The binder covers a patch of bacterial dihydrofolate reductase where a helix lies beside several strands and a loop. The patch mixes exposed hydrophobic side chains with charged ones, many of them arginines. The binder is a nanobody (VHH), and residues are numbered sequentially along each chain, without an antibody numbering scheme. All structures and binding effects here are inferred by computation, not measured.

Target sequence: MTSAPDPKIVLVVAMARNRAIGIDGGLPWRLPGDLAFFKRVTMGKPLVMGRKTWESLPRKPLPGRPNLVVTRAVGYSADGAEVHDTVEGALSRARILARDAGEVCVIGGAEIYRQTLPYADRLYLTEVDAEPEADTYFPDIAPAEWRETGRERGPPPQDPSVNAPDYHFVVLDRRK

Starting design: EVQLVESGGGLVQAGGSLRLSCVASGINVSTSFLAWYRQPPGNERDWVATIFGETLEYADSVKGRFTVSRDNAKNTLYLQMNSLEPEDTATYYCWDEIREIWGQGTLVTVSS

This is the structural model for those sequences.
Amino acid sequence: MTSAPDPKIVLVVAMARNRAIGIDGGLPWRLPGDLAFFKRVTMGKPLVMGRKTWESLPRKPLPGRPNLVVTRAVGYSADGAEVHDTVEGALSRARILARDAGEVCVIGGAEIYRQTLPYADRLYLTEVDAEPEADTYFPDIAPAEWRETGRERGPPPQDPSVNAPDYHFVVLDRRK
Amino acid sequence: EVQLVESGGGLVQAGGSLRLSCVASGINVSTSFLAWYRQPPGNERDWVATIFGETLEYADSVKGRFTVSRDNAKNTLYLQMNSLEPEDTATYYCWDEIREIWGQGTLVTVSS
Repeated sequence: MTSAPDPKIVLVVAMARNRAIGIDGGLPWRLPGDLAFFKRVTMGKPLVMGRKTWESLPRKPLPGRPNLVVTRAVGYSADGAEVHDTVEGALSRARILARDAGEVCVIGGAEIYRQTLPYADRLYLTEVDAEPEADTYFPDIAPAEWRETGRERGPPPQDPSVNAPDYHFVVLDRRK
Repeated sequence: EVQLVESGGGLVQAGGSLRLSCVASGINVSTSFLAWYRQPPGNERDWVATIFGETLEYADSVKGRFTVSRDNAKNTLYLQMNSLEPEDTATYYCWDEIREIWGQGTLVTVSS
């Protein structure tokens, strides 16, 4: 029997300086390169998400990645995705699916992040330098638990008249 | 204006080694989200390896044989290719993951 490590749990999130992740279903800025970053860090890996996040996707399912939707809604149908009634069940299933890829990606929303953060090995963050009003926030990230292992400033908007905040792509690894 | 310029390709016998270089301008190799891809003759480009900060990922087909590294003073990304096989024959490209910019490529030919 081959001894392989369990797949890592990875959270993928864009958040503001005040940890805001949404107001009325999303953040108000277009962040060039954020889609490319998201696609690259998630491609080929199972995605765990809540119902609201699933319903907000511009394309369902996200291609090239098994999609797992967590909801307590009875009889909920998510064409092209697996539906699970608990985060724990979804994570167990996602780890099986991640056997080759080695990572399970959690992509939101706030309640799903809250339940999965204690298990997370890595955070892929898009950090937006703003403090918008929000109704949805990412949980506190304890600096003593996380080490920054990558950071790149995101490209600015092509139209210089657009007022957009600075942002960075960041990797945090959990300290042992 | 981001530019990526690959070099170091050539003809090498099976079992041999080769080091490719990608000199970058307009970005900082030390912090950038960069990758190597390759395009075999008549085929699509295939992912080879990715580097972002301390994170390195390799395609299964090259694990243990290829190594990515950087020289920050020269703003250069490297691909060290060892134990080369004929199926490694391809044009190799440096890629900026975030800006989606390709270099012009460098041809590697592995003969038996």

Each mutant carries one substitution in the binder and is compared with the running best, which begins as the starting design.

## Ser32 to Ala

The Ser32 to Ala mutant's predicted engagement with the target intensifies. This CDR1 position only grazes the target's Glu152, with or without the serine hydroxyl, so the contacts do not explain the gain. Ala32 is carried forward.

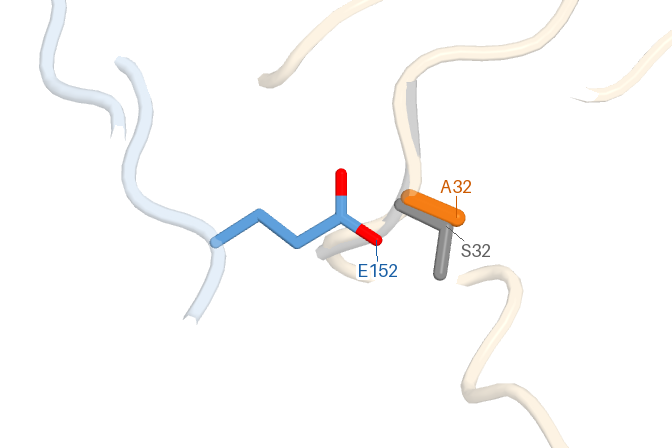
Ser32 to Ala beside the target's Glu152, with the old side chain in gray, the new one in orange and target residues in blue. Each close-up shows one of several predicted models, with close polar atoms joined by dashes; the discussion ignores those that don't recur across predictions.

## Glu54 to Arg

If we introduce Glu54 to Arg, we can expect much looser binding. In CDR2, Glu54 forms a salt bridge with the target's Arg147 and lies against its Thr149, sharing a backbone hydrogen bond. The mutant cannot be placed reliably on the target, probably because it gives up the salt bridge and brings two positive charges together. Glu54 stays.

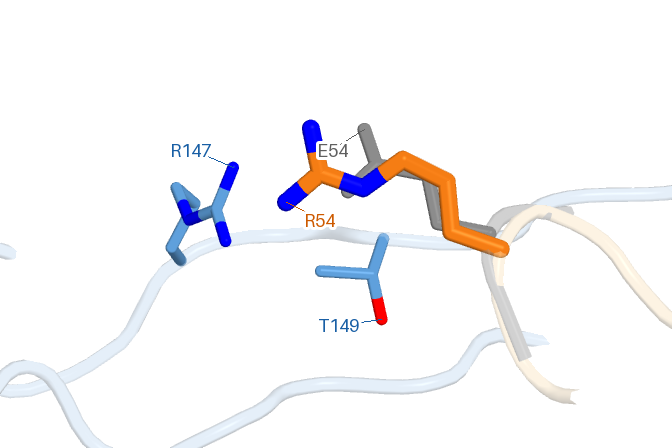
Glu54 to Arg, with the target's Arg147 and Thr149.

## Thr31 to Tyr

For Thr31 to Tyr, the computed call on binding is strongly unfavorable. Thr31 in CDR1 only brushes the target's Arg151 and Glu152, and with tyrosine no dependable bound arrangement emerges. Such light contacts offer little explanation, though the ring may be too bulky here. Thr31 is retained.

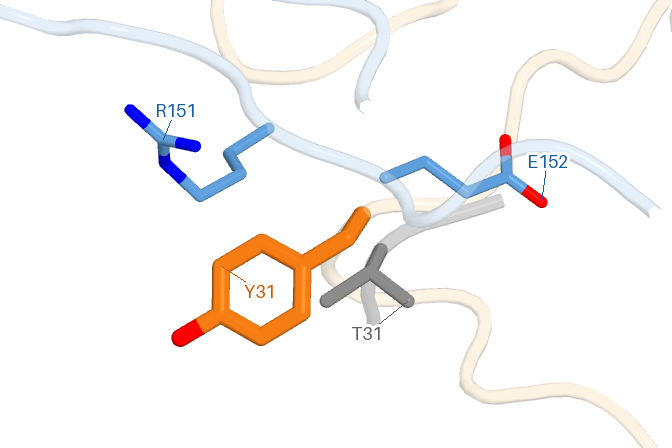
Thr31 to Tyr, with the target's Arg151 and Glu152.

## Ile98 to His

The Ile98 to His mutant's predicted engagement fades sharply. Ile98 in CDR3 nestles against the target's Phe37, Pro155 and Phe169, whereas the mutant has no convincing placement. A flat, polar ring seems a poor replacement for a branched hydrocarbon in this greasy spot. The running best keeps Ile98.

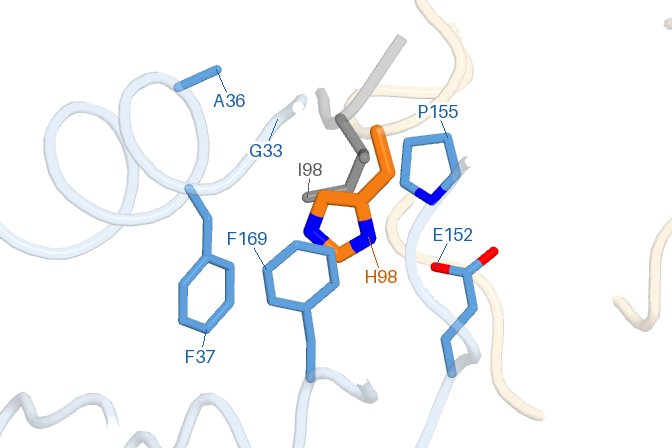
Ile98 to His among the target's Phe37, Pro155, Phe169 and nearby residues.

## Thr55 to Val

With Thr55 to Val, we can expect tighter binding. Thr55 in CDR2 skims the target's Arg122, Tyr124, Thr149 and Val171, while valine settles against Arg122 and Val171. Replacing a hydroxyl with a methyl preserves the shape and plausibly suits both the target's valine and the hydrocarbon stem of its arginine. Val55 joins Ala32 in the running best.

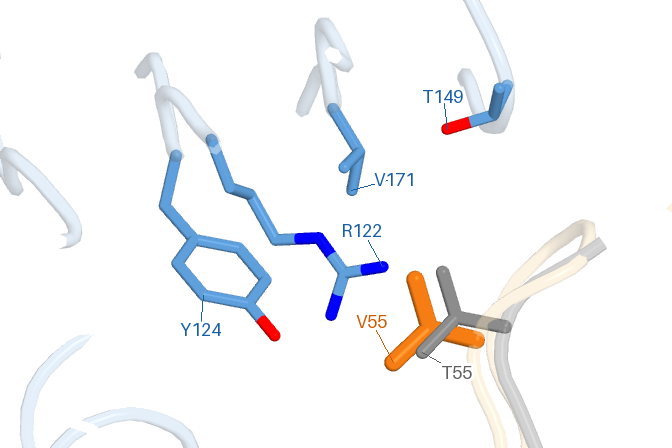
Thr55 to Val, with the target's Arg122, Tyr124, Thr149 and Val171.

## Glu97 to Tyr

The predicted effect of Glu97 to Tyr on binding is strongly unfavorable. In the running best, Glu97 of CDR3 rests against the target's Arg40. Tyrosine keeps that contact and adds a hydrogen bond to it, but the binder's Val55 loses its contact with the target's Val171. The large ring may shift the binder at a cost that outweighs the new bond. Glu97 stays.

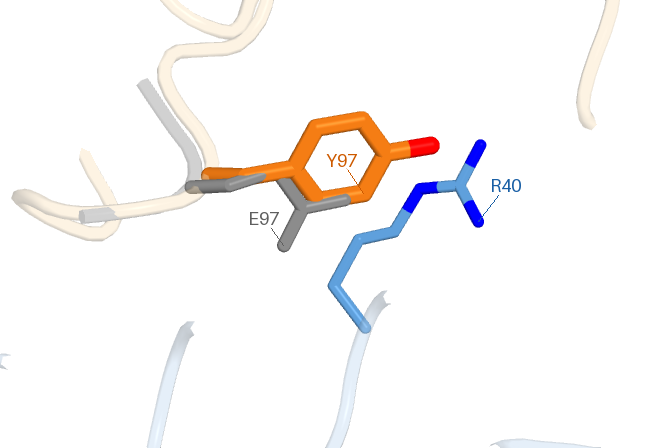
Glu97 to Tyr beside the target's Arg40.

## Phe33 to Met

The Phe33 to Met mutant's modelled engagement strengthens. Phe33 in CDR1 leans on the target's Phe37, Arg40 and Val41, with a backbone hydrogen bond to its Glu152. Methionine keeps all but the Val41 contact, and the binder's framework Tyr37 gains a hydrogen bond to the target's Arg40. A slimmer, flexible hydrophobic chain may let the surrounding residues fit better around that arginine. Met33 is carried forward.

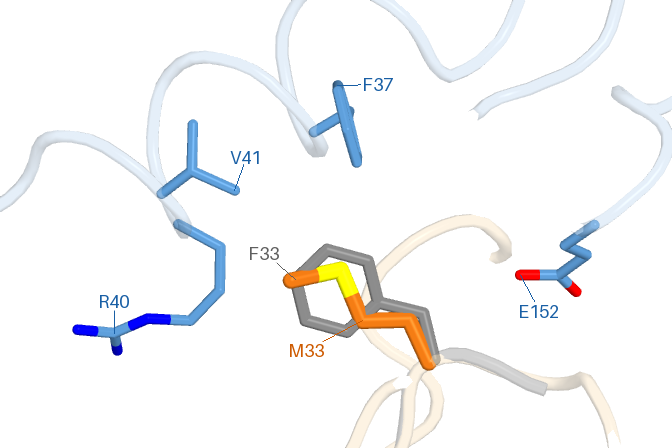
Phe33 to Met, with the target's Phe37, Arg40, Val41 and Glu152.

## Glu54 to Tyr

If we introduce Glu54 to Tyr, predicted binding becomes much looser. Tyrosine preserves the backbone hydrogen bond and packing with the target's Thr149, but the salt bridge to its Arg147 disappears, as does the bond from the binder's Tyr37 to the target's Arg40. Since a neutral and a positive replacement both fare badly, the negative charge itself appears to matter. Glu54 is retained.

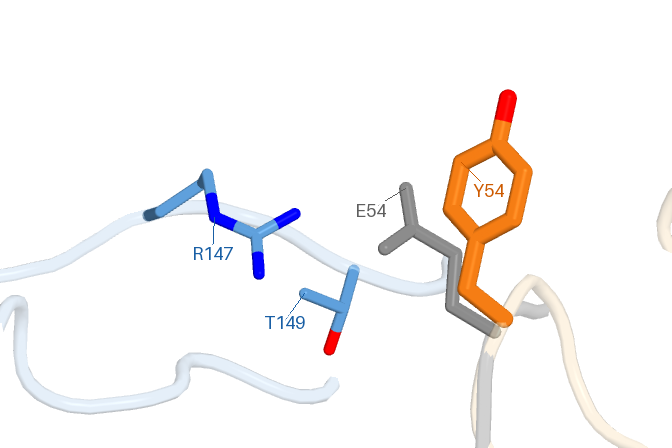
Glu54 to Tyr, with the target's Arg147 and Thr149.

## Gly53 to Thr

For Gly53 to Thr, the computed verdict on binding is strongly unfavorable. Gly53 in CDR2 makes only glancing contact with the target's Thr149 and Gly150, and threonine presses against both. The added contact may amount to crowding, or the loop may need a backbone shape that glycine adopts more easily. Gly53 stays.

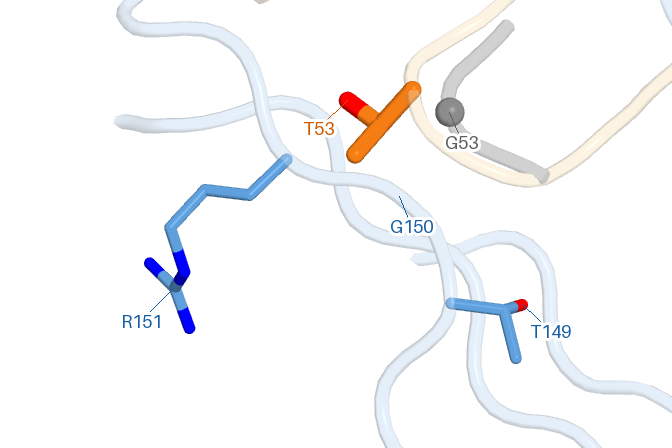
Gly53 to Thr alongside the target's Thr149, Gly150 and Arg151.

## Glu97 to Gln

The Glu97 to Gln mutant's predicted engagement holds about steady. Glutamine still lies against the target's Arg40 and adds a hydrogen bond to the backbone of its Ala36. Read alongside the tyrosine mutant, this suggests that size and shape count for more than charge here. With no clear gain, the running best keeps Glu97.

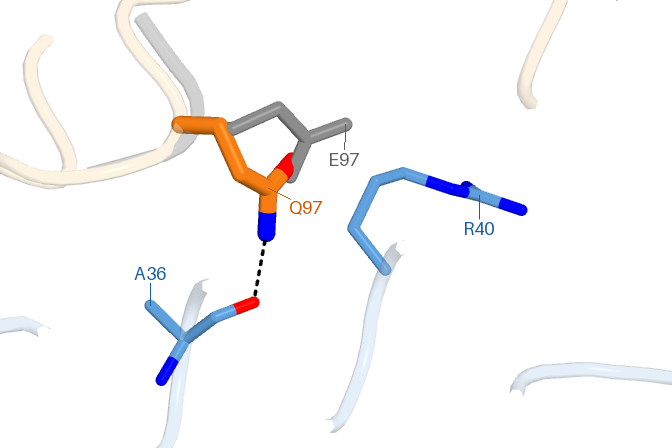
Glu97 to Gln, with the target's Ala36 and Arg40.

## Ile98 to Val

With Ile98 to Val, we can expect roughly unchanged binding. Valine reaches the target's Phe37, Pro155 and Phe169 just as isoleucine does, and the binder's Arg99 now also meets Pro155. A slightly smaller branched hydrocarbon apparently does the same job. Ile98 remains.

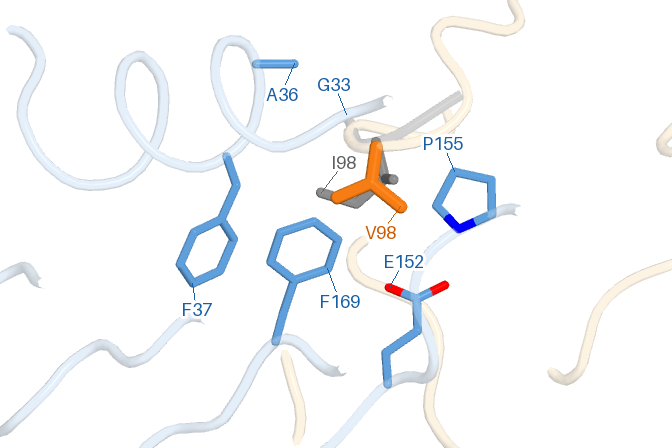
Ile98 to Val among the target's Phe37, Pro155, Phe169 and nearby residues.

## Ile98 to Phe

The computed call on binding for Ile98 to Phe is strongly unfavorable. Phenylalanine keeps isoleucine's partners and also touches the target's Glu152, while the binder's Lys63 gains a hydrogen bond to the backbone of the target's Asp100. However, the binder's Phe52 parts from the target's Gly150, and the binder's Glu100 from the target's Ala36. These scattered changes suggest that an oversized ring tilts the binder, so hydrophobicity alone is not enough. Ile98 stays.

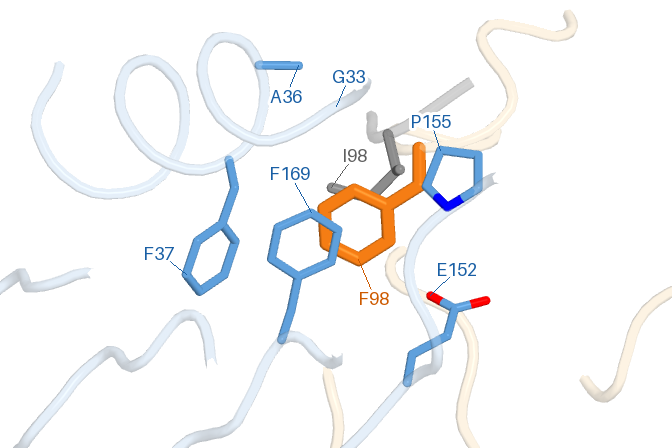
Ile98 to Phe, with target residues including Phe37, Glu152, Pro155 and Phe169.

## Phe52 to Asp

The Phe52 to Asp mutant's predicted engagement falls steeply. Phe52 in CDR2 fills a broad site formed by the target's Phe37, Gly150, Arg151, Glu152, Phe169 and Val171. With aspartate, no trustworthy complex emerges. The likely cause is the loss of a large nonpolar surface, compounded by a negative charge near the target's Glu152. Phe52 is retained.

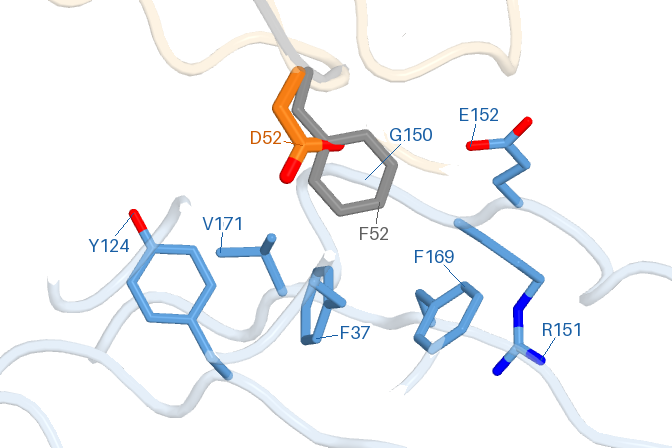
Phe52 to Asp, laid onto the earlier design's pose, with target residues including Phe37, Glu152, Phe169 and Val171.

## Arg99 to Ser

If we introduce Arg99 to Ser, we can expect much weaker binding. Arg99 in CDR3 forms a salt bridge with the target's Glu152, whereas serine makes no lasting contact with the target. It is presumably too short to reach and has no charge to offer. Arg99 stays.

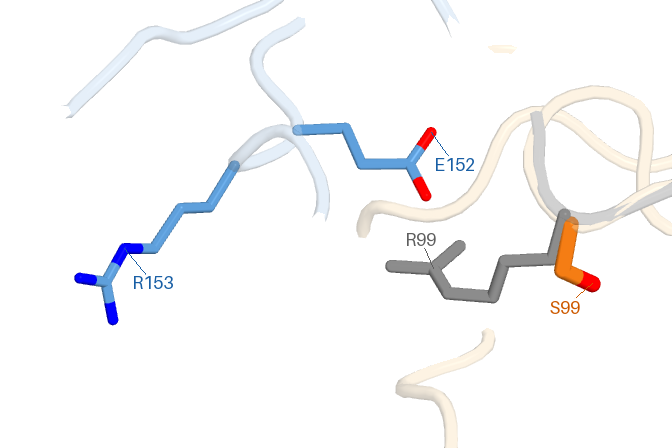
Arg99 to Ser, with the target's Glu152 and Arg153.

## Gly53 to Asn

For Gly53 to Asn, the predicted effect on binding is strongly unfavorable. Where glycine hardly meets the target, asparagine lies against the target's Gly150 and hydrogen-bonds to the backbone of its Arg151. Meanwhile the binder's Tyr37 loses its bond to the target's Arg40. As with threonine, new local contacts do not pay off, which suggests there is little room for a side chain. Gly53 remains.

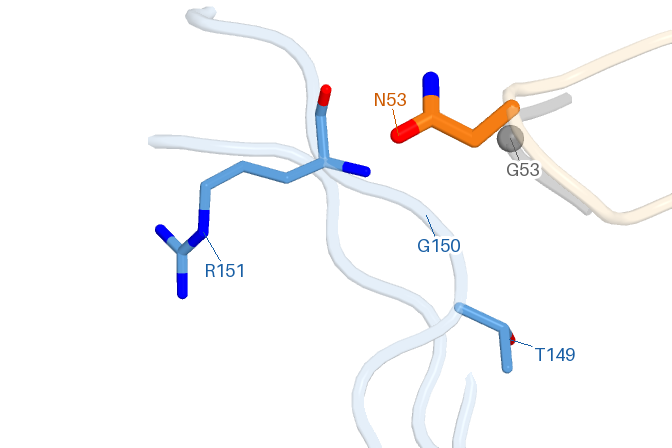
Gly53 to Asn alongside the target's Thr149, Gly150 and Arg151.

## Ile98 to Glu

The Ile98 to Glu mutant's modelled engagement drops sharply. Isoleucine's fit against the target's Phe37, Pro155 and Phe169 gives way to a complex with no reliable arrangement. Burying a carboxylate among these nonpolar groups, close to the target's Glu152, is probably costly. The running best keeps Ile98.

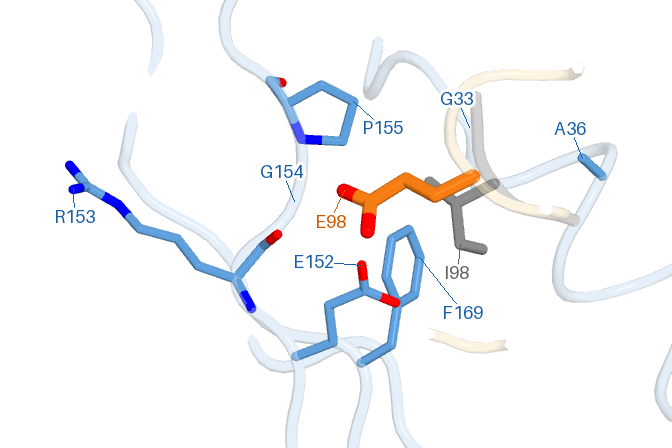
Ile98 to Glu, laid onto the earlier design's pose, with target residues including Glu152, Pro155 and Phe169.

## The final design and what the target wants

The best design overall combines Ser32 to Ala, Phe33 to Met and Thr55 to Val. It is predicted to bind far better than the starting design, and its interface is modelled with confidence.

Final design: EVQLVESGGGLVQAGGSLRLSCVASGINVSTAMLAWYRQPPGNERDWVATIFGEVLEYADSVKGRFTVSRDNAKNTLYLQMNSLEPEDTATYYCWDEIREIWGQGTLVTVSS

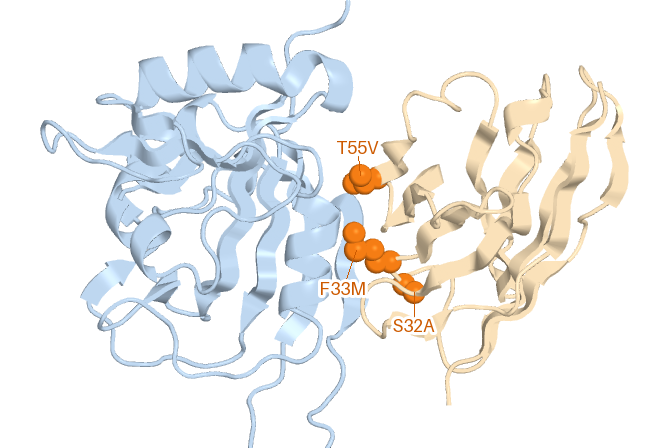
The whole final complex, with the target in pale blue, the binder in pale orange and the side chains that differ from the start as orange spheres.

The predictions favor a closely fitted hydrophobic center around the target's Phe37 and Phe169. On the binder, that means a large nonpolar ring at 52, compact branched isoleucine or valine at 98, and flexible methionine at 33. Valine at 55 extends the nonpolar contact to the target's Val171, and alanine is preferred to serine at 32 for reasons that remain unclear.

Around this center, the predictions favor complementary charges: the binder's Glu54 facing the target's Arg147, and the binder's Arg99 facing the target's Glu152. The target's Arg40 is surrounded by the binder's Met33, Tyr37, Trp47, Thr50 and Glu97, and glutamine serves about as well as glutamate at 97.

The changes to avoid, on these predictions, are breaking either of those salt bridges, putting a negative charge at binder positions 52 or 98, adding rings at 31, 97 or 98, and giving Gly53 a side chain. An extra hydrogen bond or contact is no guarantee of progress, and the favored substitutions are all modest moves to nonpolar side chains of similar or smaller size.